# Design review: a minibinder for a beta-hydroxyacyl-ACP dehydratase

A phenylalanine on a loop near the C-terminus was the landmark of this site on the target, a beta-hydroxyacyl-ACP dehydratase from Pseudoalteromonas. The starting binder, 65 residues in three helices, lay across that loop and a stretch of target strands and helices.

Target sequence: MNFESFKFLQRIDVSDRQTKQLKSVIEIPNQSPILDEHFPGFAIVPGVLLIEMMAQSAGNLVLYKSDFSHMAILAAVSHSKFVNYVVPGDKLTCEVELLSFSRGFALCEAQIFKDNNMVASAELRMKVVDFFNEQVKSAVVSNFKAIANTLQPAL

Starting binder: SEEAVERLIQALNLMAAFGEDGLEAAERALERLREAENEEEFERRVDEVYEEALEIAMEELRKSQ

Every structure here was computed, and every binding outcome was inferred from those models, not measured. Each design was made from, and compared with, the best one so far, called the reference. All changes were to the binder.

## 1. N13S

With N13S in place, predicted binding was weaker than for the starting reference. On helix 1, N13 had hydrogen-bonded to the target's E52 and L74 backbone while resting against A55 and L74. The serine version could not be placed reliably on the target. Serine was probably too short to bridge both polar partners, and N13 stayed.

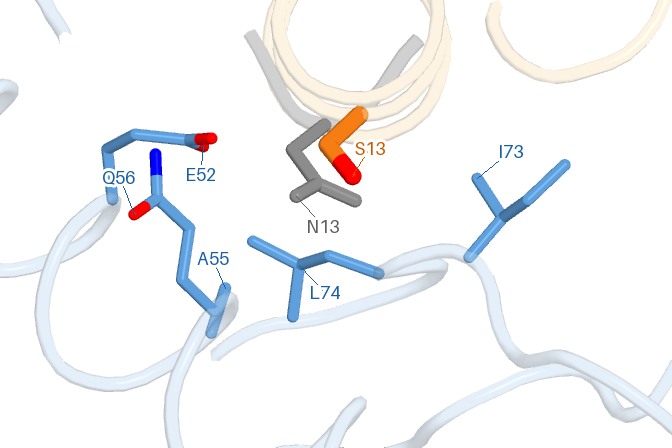
N13S, with the old side chain in gray, the new one in orange, and target residues including E52, A55 and L74 in blue. Only one of the repeated predictions is pictured each time, with dashes for its possible hydrogen bonds; the text follows the consensus of the predictions, so the two can differ.

## 2. R7I+I9N

The R7I+I9N design looked like a step backward in the predictions and was dropped. On helix 1, R7 had lacked a consistent partner, while I9 had leaned on target M71. No dependable binding mode emerged afterward. A polar amide facing methionine was a plausible cause, but the two changes were not separated.

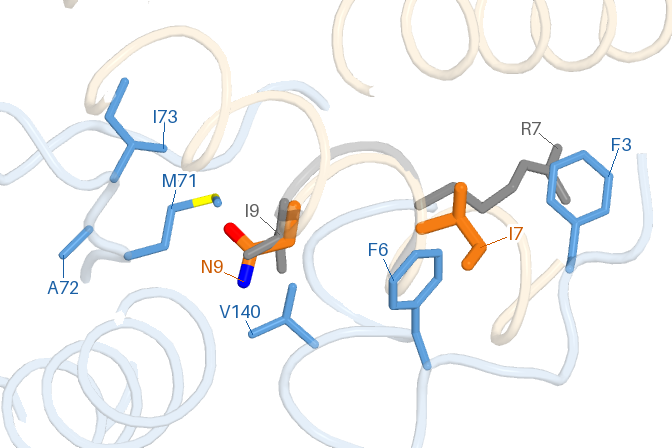
R7I+I9N, shown with target F3, F6, M71, I73 and V140.

## 3. Y50W

Relative to the reference, Y50W seemed to leave predicted complex formation unaffected. Tyrosine and tryptophan at this helix 3 position both lay against target F3, suggesting that either aromatic ring served. Y50 was retained.

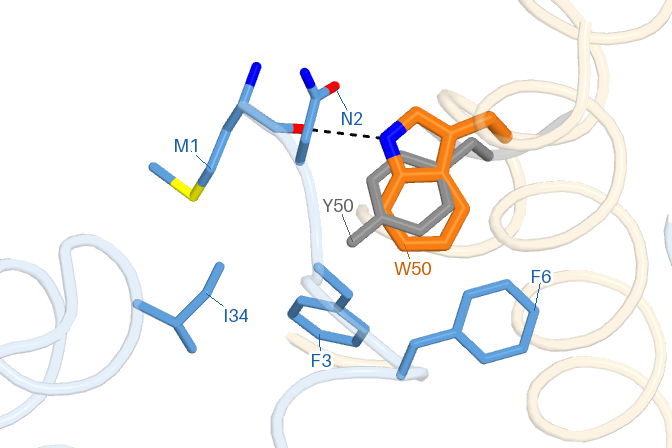
Y50W, shown with target F3, F6 and I34.

## 4. E39H

With E39H in place, modelled binding was about the same as for the reference. On helix 3, E39 had hydrogen-bonded to target Q135, whereas histidine found no lasting partner. Binder A16 also lost touch with target A75. Neither loss appeared costly, and the change was not kept.

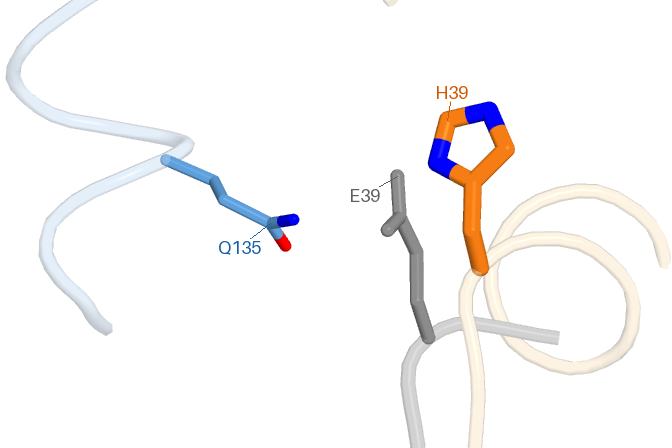
E39H, shown with target Q135.

## 5. L23A+M58R

Honestly, L23A+M58R looked like a large improvement in the predictions, and it became the reference. On helix 2, L23 had pressed against target A75 and K127, while alanine only grazed A75. On helix 3, M58 had lain against target H38 and F39, while arginine met M1 instead.

Nearby, binder L14, A16 and A17 gained contact with target V48, L74 and I51 respectively, and binder F18 left I51. Trimming position 23 may have let helix 1 settle closer to this hydrophobic surface, although neither change was tested alone.

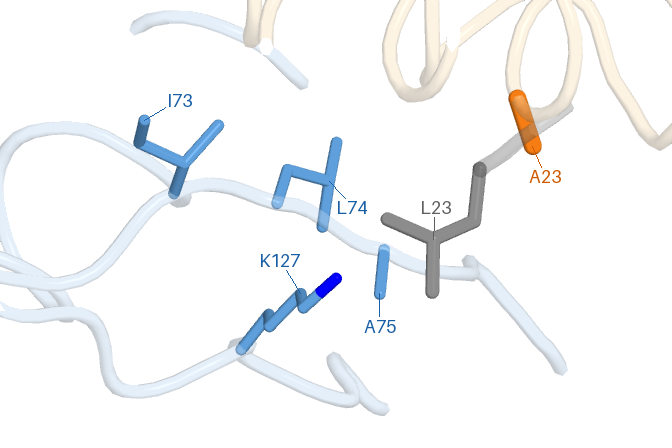
L23A, shown with target I73, L74, A75 and K127.

## 6. F42M+R58M

Relative to the new reference, F42M+R58M seemed to strongly disfavor the modelled complex, and it was discarded. On helix 3, F42 had nestled against target F132 and V136, and methionine held neither. Position 58 moved from target M1 to E37. Binder E6 lost its hydrogen bond to target N143, and binder A17 left target I51. Losing the aromatic contact was a likely cause, though this pair could not establish it.

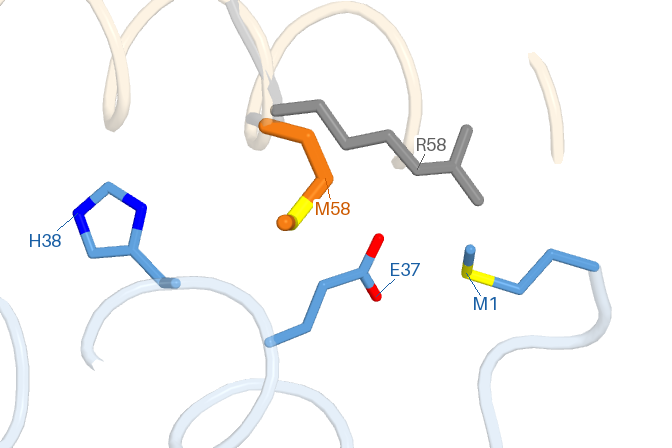
R58M, shown with target M1, E37 and H38.

## 7. F42Y

With F42Y in place, predicted binding was much weaker than for the reference. Tyrosine only skimmed target F132 and V136. Binder L33 and R34 also came away from F132, and A17 from target I51. New contacts from binder R7 and E51 to target F3, and from L54 to target H38, did not compensate. The added hydroxyl probably fitted poorly in a snug nonpolar cluster, and F42 stayed.

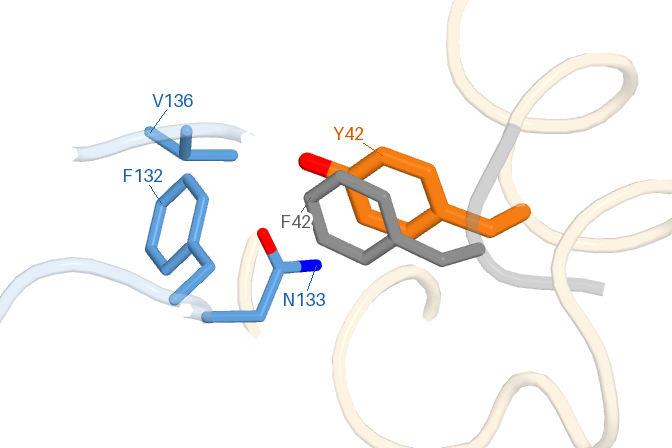
F42Y, shown with target F132, N133 and V136.

## 8. E6S

The E6S design looked like a wash computationally and was not adopted. On helix 1, E6 had formed a salt bridge with target K7 and a hydrogen bond with N143, while serine merely brushed K7. Those polar links evidently added little, perhaps because water competed for them.

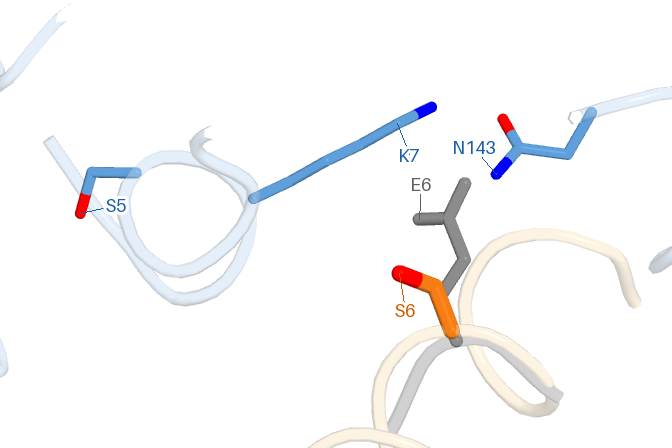
E6S, shown with target S5, K7 and N143.

## 9. L8D

Relative to the reference, L8D was predicted to disfavor complex formation sharply. On helix 1, L8 had sat against target F132, and with aspartate the binder had no convincing placement. A carboxylate beside that ring would probably have to shed water without gaining a partner for its charge. L8 remained.

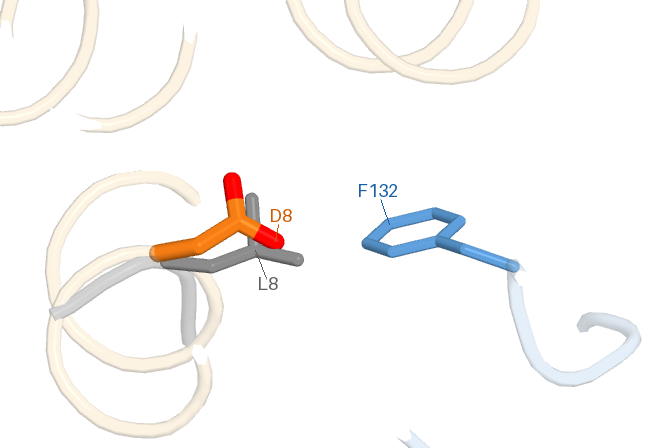
L8D, shown with target F132.

## 10. F42M

With F42M alone in place, computed binding was much weaker than for the reference. Methionine still reached target F132 but no longer V136. This change was therefore enough for a large loss without R58M. Together with F42Y, it suggested that the position needed phenylalanine's flat, wholly nonpolar ring, which was retained.

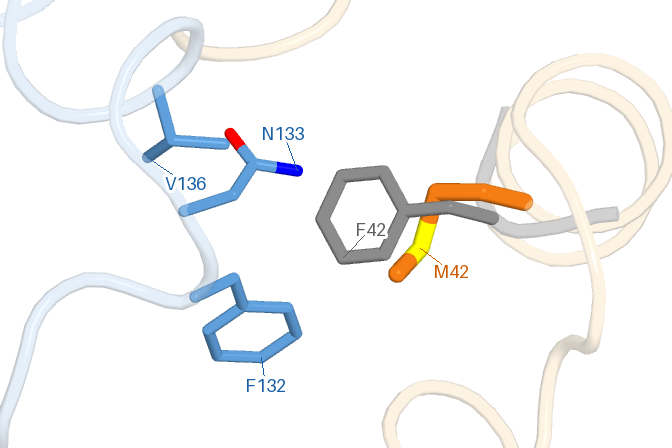
F42M, shown with target F132, N133 and V136.

## 11. E2F+R34F

In the predictions, E2F+R34F looked like a wash, and the reference stood. At the start of helix 1, phenylalanine kept E2's contact with target A139 and reached N143, but gave up the hydrogen bond to S142. On helix 2, F34 met target F132 as arginine had. Binder E6 lost its salt bridge to target K7 and its links to N143, again without an evident penalty.

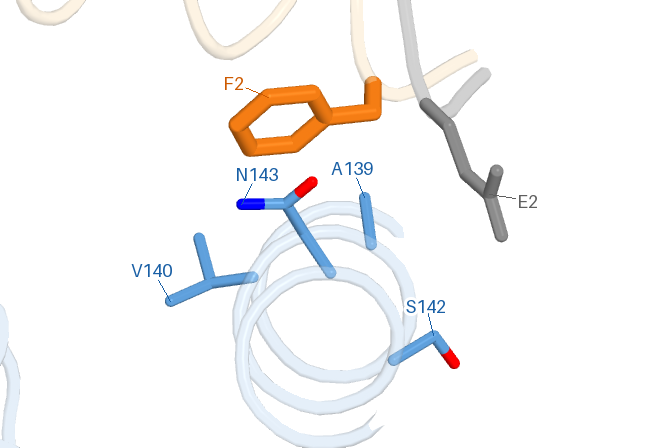
E2F, shown with target A139, S142 and N143.

## 12. A16M

Relative to the reference, A16M seemed to weigh heavily against the modelled complex. Both side chains touched target L74 and A75, but neighbors on helix 1 suffered: binder N13, L14 and A17 lost target A55, V48 and I51 respectively. The longer methionine probably propped the helix away from the surface. A16 was kept.

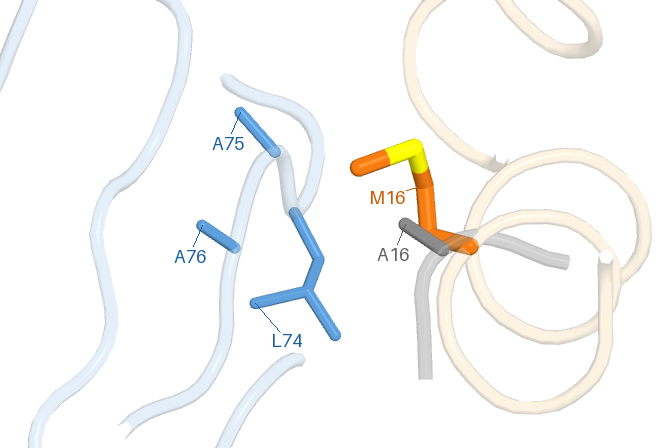
A16M, shown with target L74, A75 and A76.

## 13. L30I

With L30I in place, predicted binding was stronger, and this design became the reference. Isoleucine on helix 2 met target F132 just as leucine had. Around it, binder L12 gained contact with F132 and binder R34 hydrogen-bonded to the target's D130 backbone, while binder E6 let go of target N143. Moving the side chain's branch closer to the backbone may have allowed a closer fit around the loop.

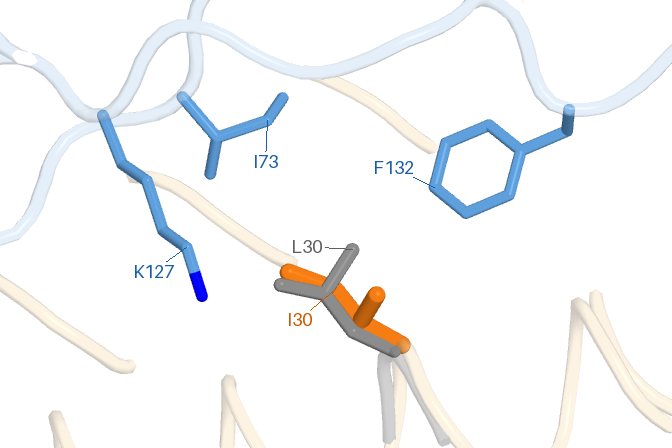
L30I, shown with target I73, K127 and F132.

## 14. E6N+R34K

Honestly, E6N+R34K looked like a long step backward in the models, and it was rejected. Position 6 exchanged contact with target K7 for a hydrogen bond to N143. K34 still lay against target F132 but lacked arginine's bond to the D130 backbone. Binder L14 left target V48, R58 lost a hydrogen bond to target H38, and F18 regained target I51.

Since E6S had been tolerated, R34K was the likelier culprit. It was not isolated, however, and R34F had been tolerated in a pair before the D130 bond appeared.

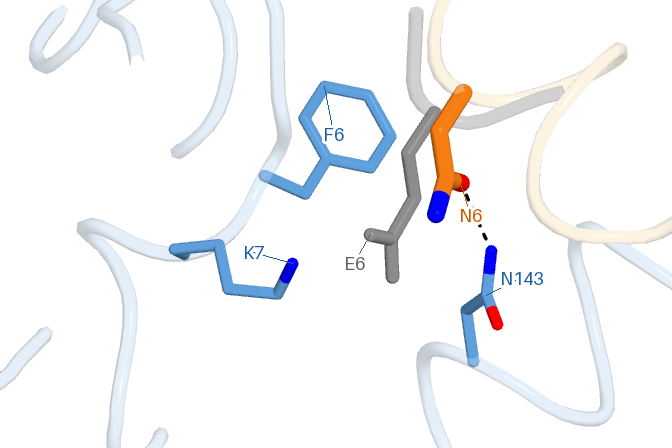
E6N, shown with target F6, K7 and N143.

## 15. L8A+E27D

Relative to the reference, L8A+E27D seemed to make no real difference to predicted complex formation, and neither change was kept. Alanine gave up L8's contact with target F132, while D27 on helix 2 preserved the salt bridge to target K127. This suggested that L8D had suffered more from introducing a charge than from removing leucine.

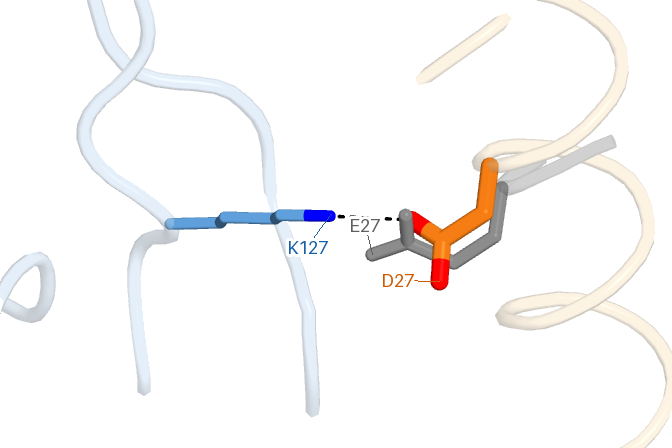
E27D, shown with target K127.

## 16. E2Q+R58K

With E2Q+R58K in place, expected binding was about level with the reference, which stood. Glutamine stayed against target A139 and hydrogen-bonded to its backbone instead of to S142. R58 had bonded to target H38, which lysine scarcely reached. Neither of the original hydrogen bonds appeared essential.

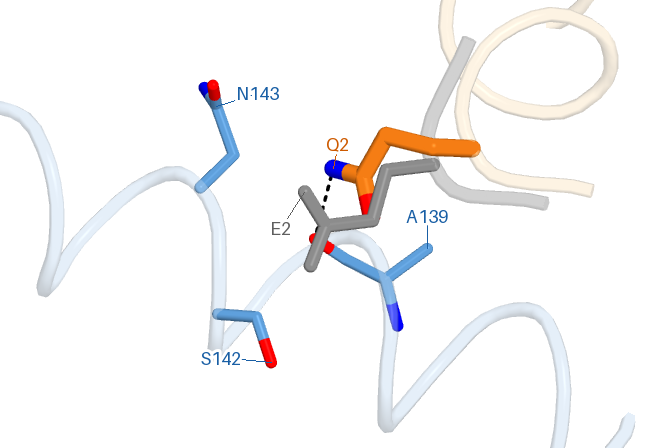
E2Q, shown with target A139, S142 and N143.

## 17. Q10F

The Q10F design looked like an improvement in the predictions and became the reference. On helix 1, glutamine had rested only on target E52, whereas phenylalanine also reached F6, F8 and L49. The ring apparently filled a hydrophobic patch that the amide had left unused.

Binder N13 and the L14 backbone gained hydrogen bonds to target E52, and binder Y50 reached target F6. The gain came even though binder E2 left target A139 and S142, and R58 lost its bond to target H38.

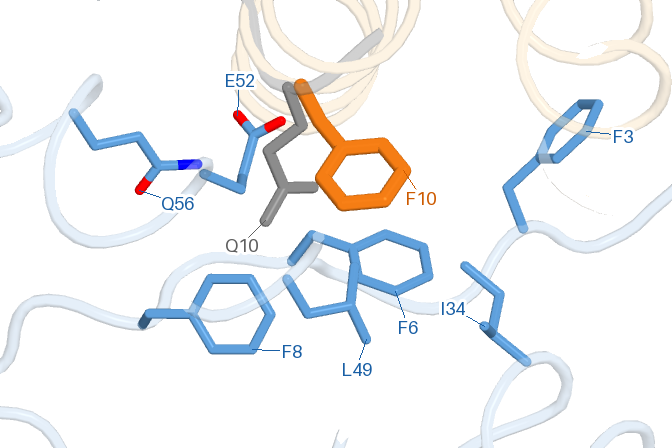
Q10F, shown with target F6, F8, L49 and E52.

## 18. D47M

Relative to the reference, D47M seemed neutral for computed complex formation. Neither aspartate nor methionine at this helix 3 position engaged the target consistently, so the added hydrophobic surface presumably had nothing to cover. D47 stayed.

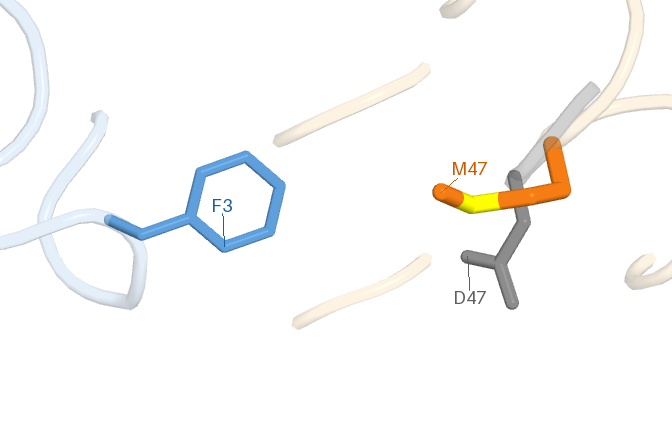
D47M, shown with target F3.

## 19. F10Y+L14D

With F10Y+L14D in place, predicted binding was weaker than for the reference, and the pair was dropped. Tyrosine kept target F6 and E52 but lost F8 and L49. L14 had touched target V48 and bonded to E52 through its backbone, while aspartate made only glancing contact with E52. Binder Y50 also left target F3. Either a hydroxyl in the hydrophobic patch or a negative charge beside E52 could have been responsible.

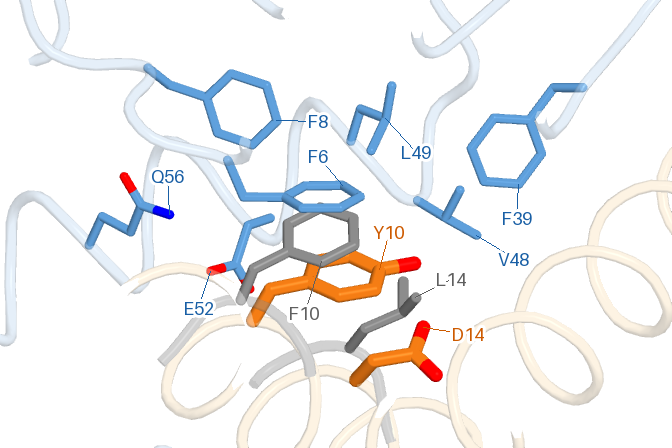
F10Y+L14D, shown with target F6, F8, V48, L49 and E52.

## The best design and what the target wanted

Design 17 was the best overall. It carried Q10F+L23A+L30I+M58R, had a confidently modelled interface, and was predicted to bind far better than the starting binder.

Final binder: SEEAVERLIFALNLMAAFGEDGAEAAERAIERLREAENEEEFERRVDEVYEEALEIAREELRKSQ

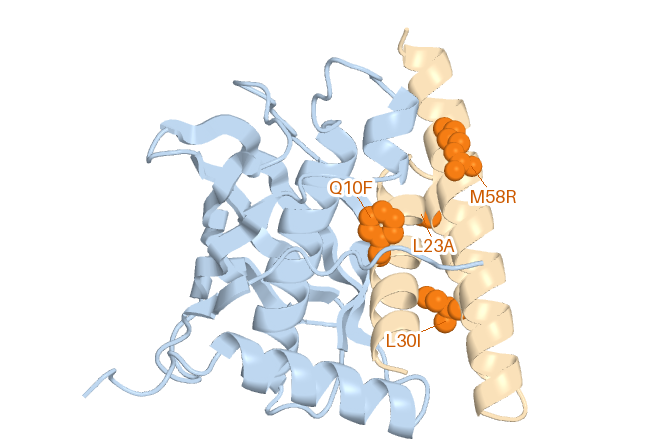
The whole final complex, with the target in pale blue, the binder in pale orange, and side chains that differ from the start as orange spheres.

The predictions favored a close, nonpolar fit around target F132. That meant phenylalanine at binder position 42, isoleucine over leucine at 30, and probably arginine at 34 to reach the target's D130 backbone. Along helix 1, they favored phenylalanine at 10 for target F6, F8 and L49, asparagine at 13 for target E52 and the L74 backbone, and a small alanine at 16. Alanine at 23 and arginine at 58 were favored as a pair, with their separate contributions unresolved.

The models disfavored methionine or tyrosine at binder position 42, aspartate at 8, serine at 13 and added bulk at 16. Paired changes also cautioned, less firmly, against more polar side chains in place of I9, F10 and L14. The changes tried at 2, 27, 39, 47 and 50, like serine at 6, made little difference. Overall, the predictions favored well-fitted hydrophobic side chains and hydrogen bonds at the heart of the site over polar contacts at its edges.